Designing a minibinder against a bacterial DUF7660 domain-containing protein

Let us begin with a tyrosine, flanked by a proline and several serines in a loop of our target, a bacterial DUF7660 domain-containing protein. In the starting complex, two helices of a 79-residue minibinder closed around it. Every structure and binding outcome I describe was estimated by computation, and none was measured.

Here is the target: MEHKQHKLKTEMATKLRDALEQVSDERSFVEFLAHLATDWFTEAEIEATMPSSPYSSGVLGWENGSIGAFLEASCAWANASTKGLKYYTPSENPWRRAADILMAGKIYE

And here is the starting binder: PKELSVRSPFLTDEQTYEILDEMYERIKNGEDPKEVVRELGEPYKHVIGLRLLYQILEEIGDEKYKKVLEATKEVIKER

Structure prediction before any mutation:
Amino acid sequence: MEHKQHKLKTEMATKLRDALEQVSDERSFVEFLAHLATDWFTEAEIEATMPSSPYSSGVLGWENGSIGAFLEASCAWANASTKGLKYYTPSENPWRRAADILMAGKIYE
Amino acid sequence: PKELSVRSPFLTDEQTYEILDEMYERIKNGEDPKEVVRELGEPYKHVIGLRLLYQILEEIGDEKYKKVLEATKEVIKER
């Protein structure tokens, strides 16, 4: 049971990261968006039957569980990261930069 | 170090452990664990949130970080 969940989490994280790394144009951005949506729905399905601790993010790492919270986090992170962060350098490619902002909407609180 | 199944998309596993080790060392050197967590949250909040940090610490399960884990829980409860 536990190692199956670890494998699923690893596979989902790898798929999402790979999709993000491939973003360079509208097509790859839309593919990333589809992966991000699948990641959210997969977590929601697992959490419906096996809720995480109230002190934890969701099982796949989602901090933001509403459209409003996701958009607000994305916007706030975008403003904070325009000139870079300790572990983040903004891409000059606007499709990749946009994808980074949406990815941050998942984890930024 | 254990490969993490959940992580920040902006950090490698190595960078994540470097952040955890920084917190561990500051606590070991006598700093208040809750203040260490609060201060780390300010410079790193854009790449790792408190609830994600808690989830990562639970997955690692290493006694080394127990004070960090408990402090993170307490800071979350305050908010």

That tyrosine was target Y55, and around it lay binder R51, Y54, K73, I76 and K77. Elsewhere, binder F10 reached from a loop toward target W77, Y88, A104 and I107, while binder L11, Q15, Y44 and V47 gathered at target Y87. This design was our first lead, and each candidate was made from the current lead and compared with it.

1. For the E3T and K45M variant, the predicted affinity held steady. Both binder positions lay in loops at the fringe of the interface. Threonine still grazed target H6 but no longer T10, and methionine brushed target Y108 as lightly as lysine had. Binder H46 lost its hydrogen bond to target Y108 at no evident net cost. The starting design remained the lead.

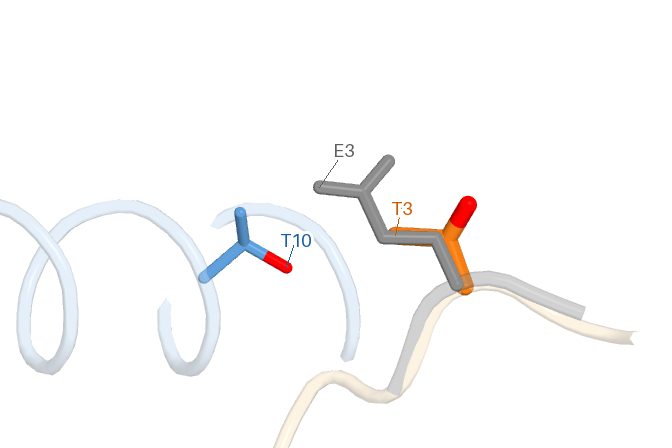
Binder mutation E3T near target T10, with the old side chain in gray, the new one in orange and the target in blue. These views use one predicted model apiece and draw its polar contacts as dashes; a bond that most other predictions lack is treated as absent in the text.

2. Next came V47F, predicted to bind more tightly than the current lead. Valine, in a binder loop, had rested against target Y87 alone, whereas phenylalanine spanned L85, Y87 and Y88. The larger ring probably covered this hydrophobic, aromatic patch more fully. Meanwhile, binder R51 gained a hydrogen bond to the backbone of target P54, and binder Y44 lost one to target K86. V47F was carried forward.

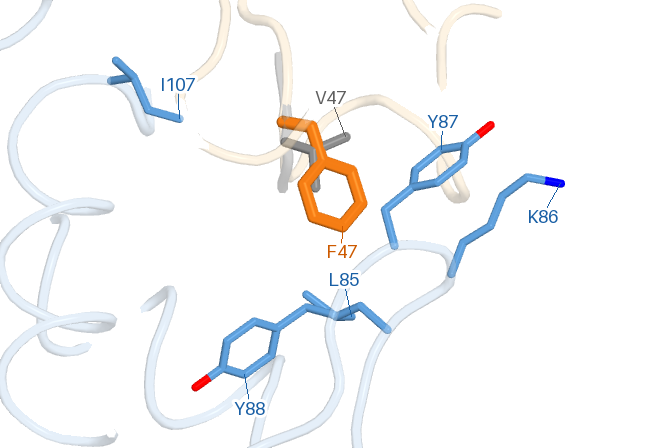
Binder mutation V47F with target L85, K86, Y87, Y88 and I107.

3. In the F10I, I19V and K77R variant, modelled recognition of the target was poorer than in the current lead. Binder F10 had nestled among target W77, Y88, A104 and I107, but isoleucine reached only W77. Valine gave up a faint contact with target Y87, and arginine lay against target Y55 as lysine had. I suspect the missing ring, although the mutations came together and none can take the blame alone. All were dropped.

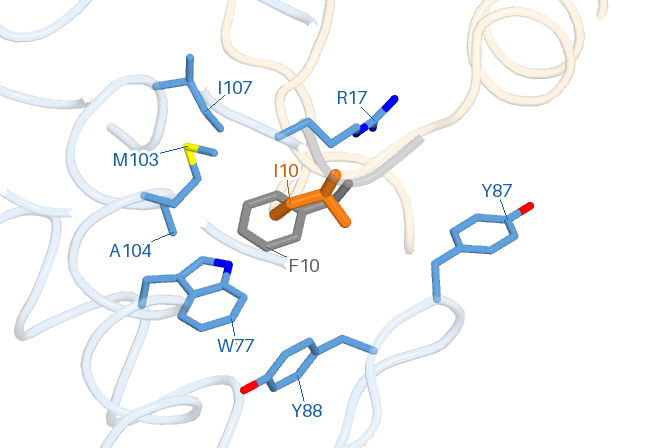
Binder mutation F10I with target residues including W77, Y88, A104 and I107.

4. For the S5Q and Y54I variant, the computed affinity stayed about level. Glutamine kept the binder loop against target H6 and K9, and isoleucine, in the third helix, still met target Y55 and S56. Nearby, binder Q55 traded hydrogen bonds with target S57 and V59 for one with S56. Binder position 54 apparently could manage without an aromatic ring, but the lead did not change.

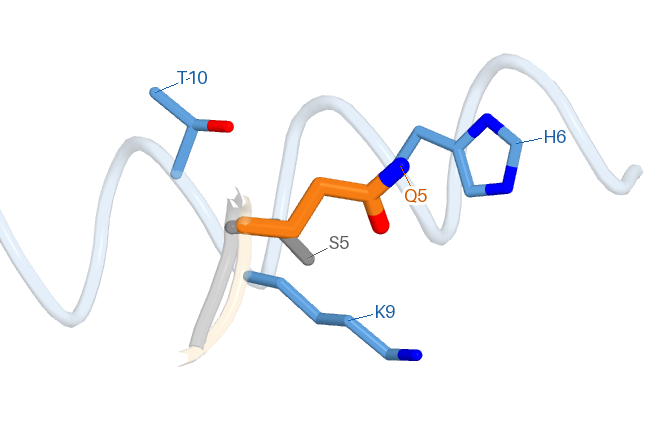
Binder mutation S5Q with target H6, K9 and T10.

5. K45V was, by prediction, probably indistinguishable from the current lead. Lysine and valine alike only skimmed target Y108 from this binder loop. Together with the earlier methionine, that suggested the positive charge here contributed little. Lysine stayed.

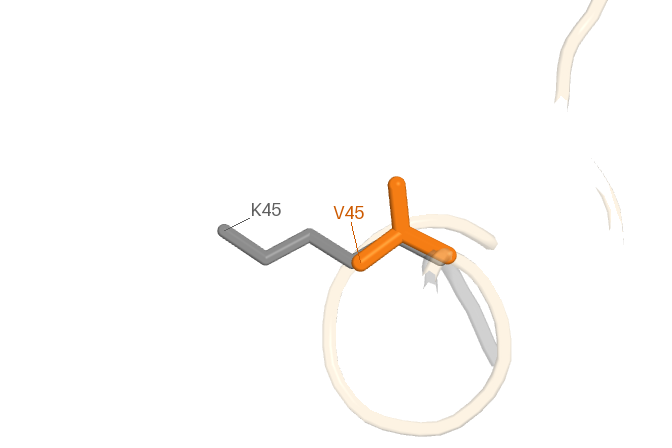
Binder mutation K45V, with no target residue close enough to be drawn.

6. In the H46P variant, predicted recognition was about equal to that of the current lead. Histidine, in a binder loop, had leaned on target L85 and Y108 and made a backbone hydrogen bond to target W77. Proline let go of Y108 but preserved the rest, which may explain why so different a residue was tolerated. It was not adopted.

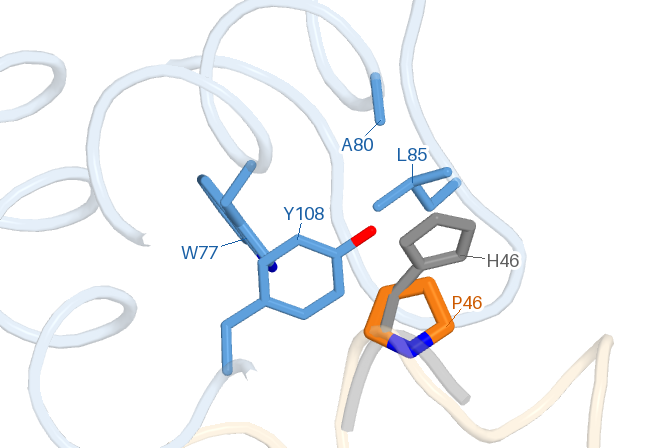
Binder mutation H46P with target W77, A80, L85 and Y108.

7. For the F10R and R51Y variant, the predicted affinity fell steeply. The binder could not be placed reliably on the target, so I have no new contacts to describe. In the lead, binder F10 had occupied a hydrophobic pocket, and binder R51 had run along target P54 to S57, hydrogen bonding to the backbone. A charge in that pocket could be costly, as could a rigid ring against that loop, but this candidate did not separate the two. Both were discarded.

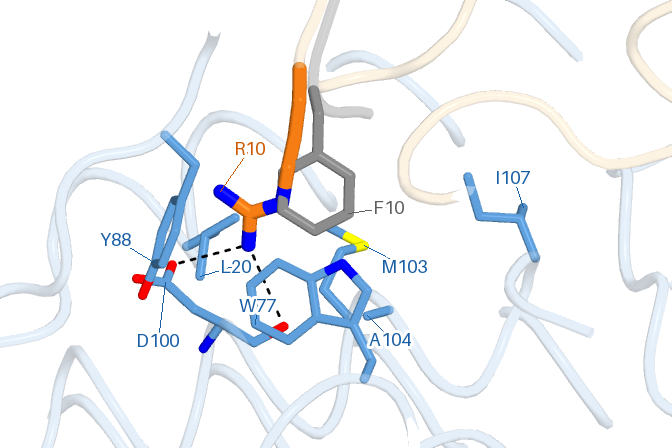
Binder mutation F10R with target residues including W77, Y88, D100, M103, A104 and I107.

8. Then came P43K with K77A, expected to bind far more tightly than the current lead. In the binder's second helix, lysine lost proline's faint contact with target K86. In the fourth, alanine merely grazed target Y55, where lysine had pressed against it. Elsewhere, binder K45, F47 and Q55 picked up target Y108, K86 and V59 respectively, while F47 left target Y88 and binder R51 left target Y55. These contacts did not readily explain so large a gain. Removing a proline may have eased the helix, or alanine may have given target Y55 room. Both mutations joined the lead.

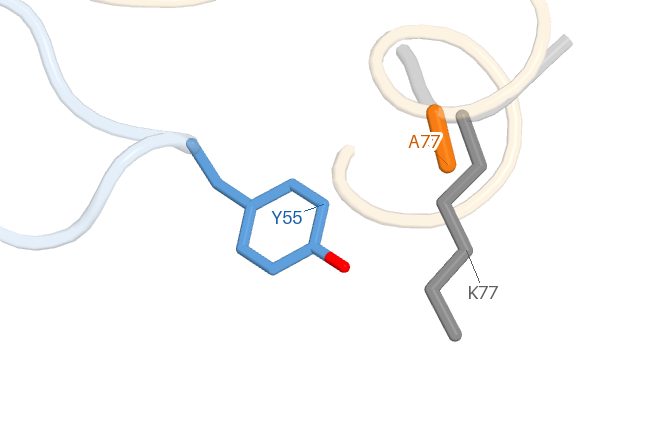
Binder mutation K77A with target Y55.

9. In the E3K, K67E and R79Q variant, computed recognition roughly matched that of the current lead. Binder position 3 still just brushed target H6, while positions 67, in the fourth helix, and 79, at the chain's end, had no lasting target contact before or after. These charges probably lay too far out to matter, and none of the mutations was kept.

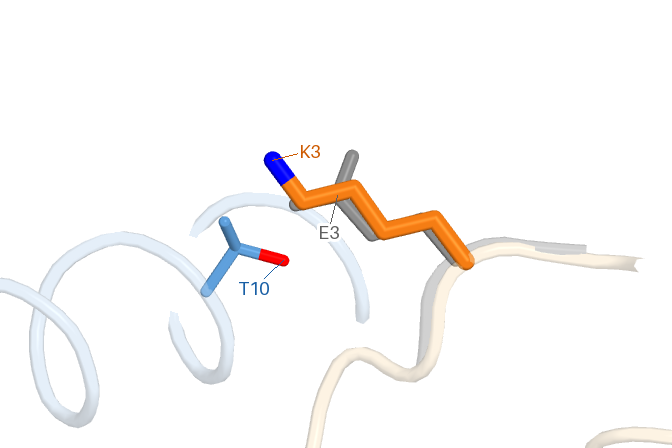
Binder mutation E3K with target T10.

10. For the Q15Y variant, the modelled affinity declined. Both side chains, on the binder's first helix, lay against target Y87, so the ring found no new partner. Binder K45 and Q55 lost their packing with target Y108 and V59, although binder R51 regained target Y55 and binder E59 formed a hydrogen bond to target H6. This mixed exchange offered no clear cause, and glutamine was retained.

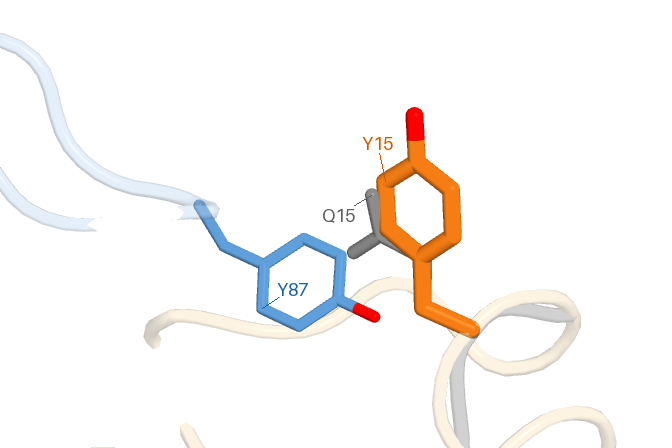
Binder mutation Q15Y with target Y87.

11. F10G came out in the prediction as looser than the current lead. The binder's phenylalanine had been surrounded by target W77, Y88, M103, A104 and I107. Glycine lost them all and managed only a glancing touch on target Y87. Here the position was changed alone, giving our cleanest evidence that the pocket needed filling, though glycine may also have made the loop more flexible. F10 stayed.

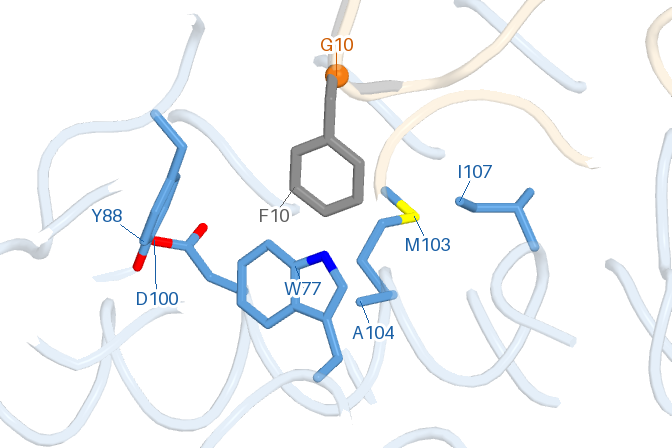
Binder mutation F10G with target W77, Y88, D100, M103, A104 and I107.

12. In the E3L and R51Y variant, predicted recognition was weaker than in the current lead. Leucine lost only a marginal contact with target H6. Binder R51, on the third helix, had lain along target S56 and S57, with a backbone-to-backbone hydrogen bond to S57 and a salt bridge to target E109. Tyrosine exchanged all that for contact with target Y55 and E63. Since earlier changes at binder position 3 had seemed harmless, losing arginine was the likelier cause. Neither mutation was kept.

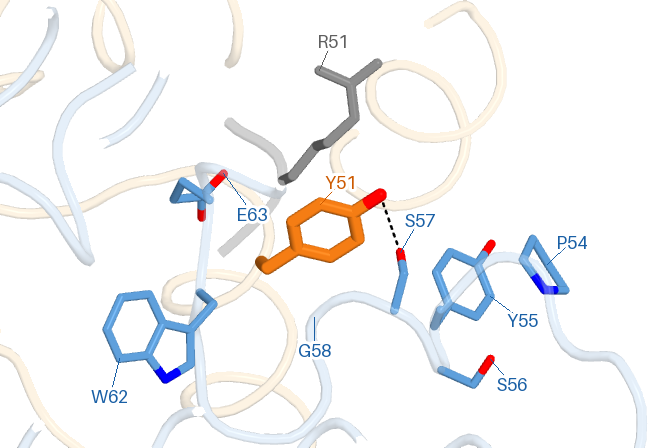
Binder mutation R51Y with target residues including Y55, S56, S57 and E63.

13. For the H46T variant, the computed affinity dropped. Threonine preserved the backbone hydrogen bond to target W77 and still touched W77, L85 and Y108, but lost histidine's contact with target A80 and its hydrogen bond to Y108. It is tempting to blame that bond, but remember that proline had done without it in an earlier lead. Perhaps a ring of either kind supported the binder loop better than branched threonine did. Histidine remained.

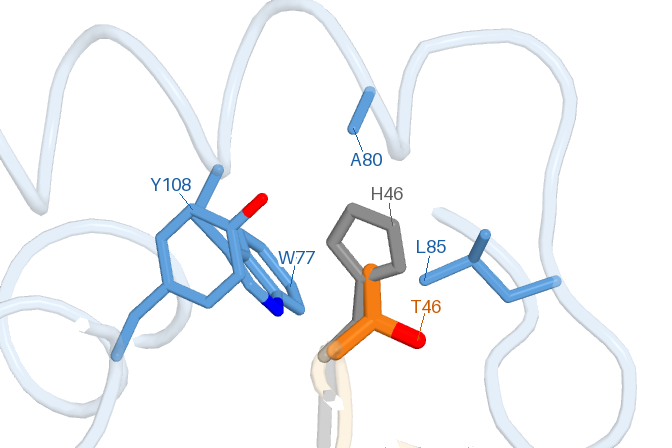
Binder mutation H46T with target W77, A80, L85 and Y108.

14. The combination of E3K, R7G and L52M was predicted to be tighter than the current lead. Lysine, like glutamate, only skimmed target H6. Glycine removed a positive charge from a binder loop close to target R17, plausibly relieving repulsion. On the third helix, methionine settled against target G61 and I107, where leucine had instead made a backbone hydrogen bond to target E63. Binder E59 also gained a hydrogen bond to target H6. R7G and L52M seemed the likelier contributors, but neither was tested alone, and all three mutations were carried forward.

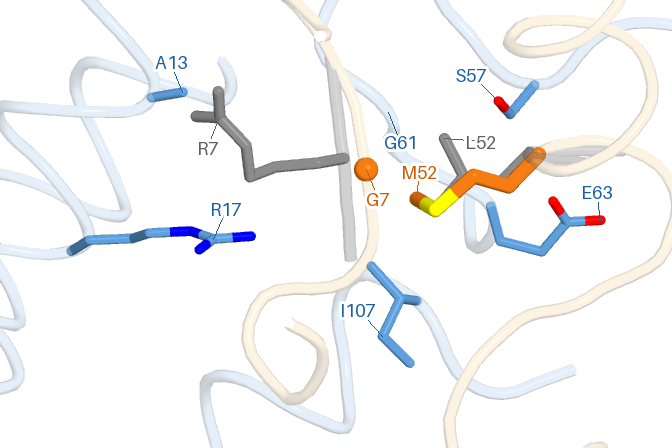
Binder mutations L52M and R7G with target residues including R17, G61, E63 and I107.

15. In the Y44F, K73V and I76Q variant, modelled recognition was on a par with the current lead. Phenylalanine, on the binder's second helix, kept target Y87 and added K86, suggesting that the hydroxyl was dispensable. On the fourth helix, valine and glutamine both stayed against target Y55, and glutamine added a hydrogen bond to its backbone. Losses elsewhere, including the bond from binder R51 to target P54, may have offset that. The lead stood.

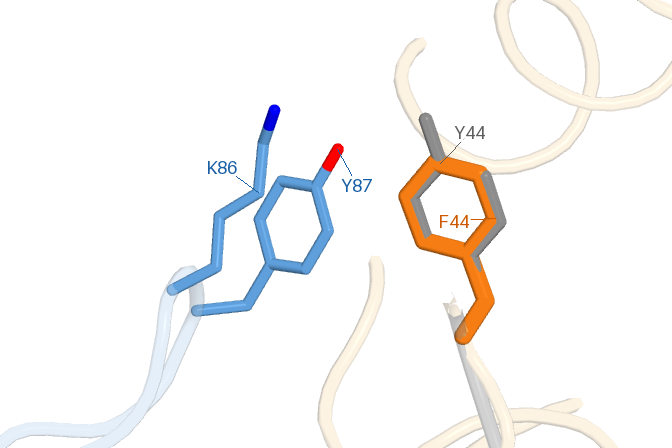
Binder mutation Y44F with target K86 and Y87.

16. For the K45F, Y54R and K73V variant, the predicted affinity declined sharply. Locally, phenylalanine made fuller contact with target Y108, and valine touched target P54 as well as Y55. Arginine kept target Y55, lost S56, and hydrogen bonded to the backbone of P54, S57 and G58. But the whole binder shifted. Its opening loop gained contacts with target A13 and R17, while binder S5 left target H6 and K9 and binder P9 left target I107. The new contacts may have come at the expense of the overall fit. K73V had appeared in a neutral candidate, which cast suspicion on the other two without settling the matter. None was kept.

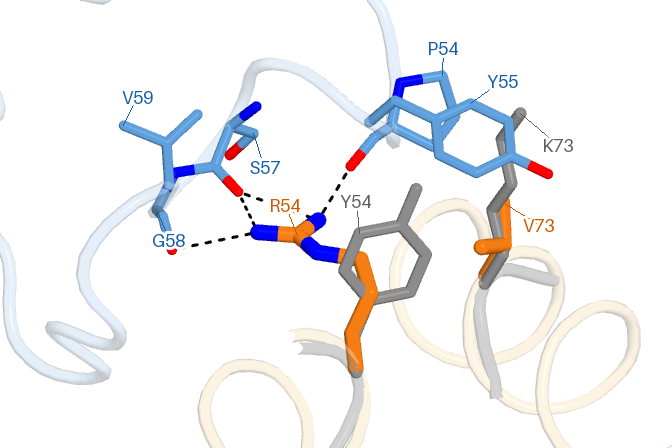
Binder mutations Y54R and K73V with target P54, Y55, S57, G58 and V59, the old binder laid onto the new pose.

The best design was therefore candidate 14, carrying E3K, R7G, P43K, V47F, L52M and K77A. It was predicted to bind far better than the starting design, and its interface was modelled with confidence.

Here is its sequence: PKKLSVGSPFLTDEQTYEILDEMYERIKNGEDPKEVVRELGEKYKHFIGLRMLYQILEEIGDEKYKKVLEATKEVIAER

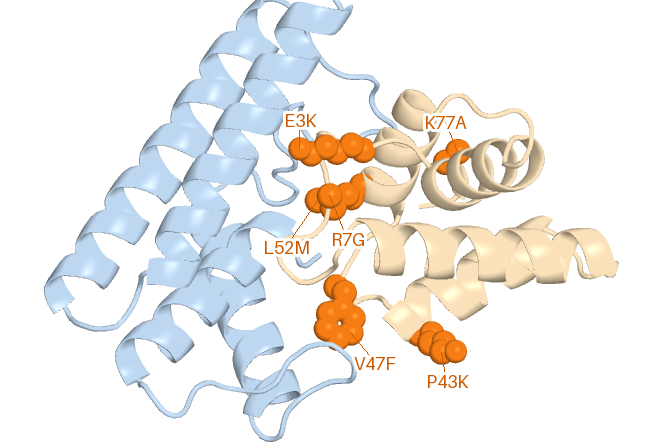
The whole final complex, with the target in pale blue, the binder in pale orange and the side chains that differ from the start as orange spheres.

So what did this target want from a binder? The predictions favored phenylalanine at binder position 10, filling the pocket of target W77, Y88, A104 and I107, and another at 47, covering target L85 to Y87. They favored keeping histidine at binder position 46, with proline tolerated in an earlier lead, and glutamine at 15. Along the target's Y55 loop, they favored arginine at binder position 51, which combined backbone hydrogen bonds with a salt bridge to target E109, alongside the packing of binder Y54 and the hydrogen bonds of binder Q55, itself never varied. Lysine at binder position 43 with alanine at 77 was favored only as a pair, and glycine at 7 and methionine at 52 only as part of a group.

The predictions argued against emptying the pocket at binder position 10, and against threonine at 46 or tyrosine at 15. Less directly, they argued against a charge at 10, tyrosine at 51, a positive charge beside target R17, and combinations that won local contacts while shifting the whole binder.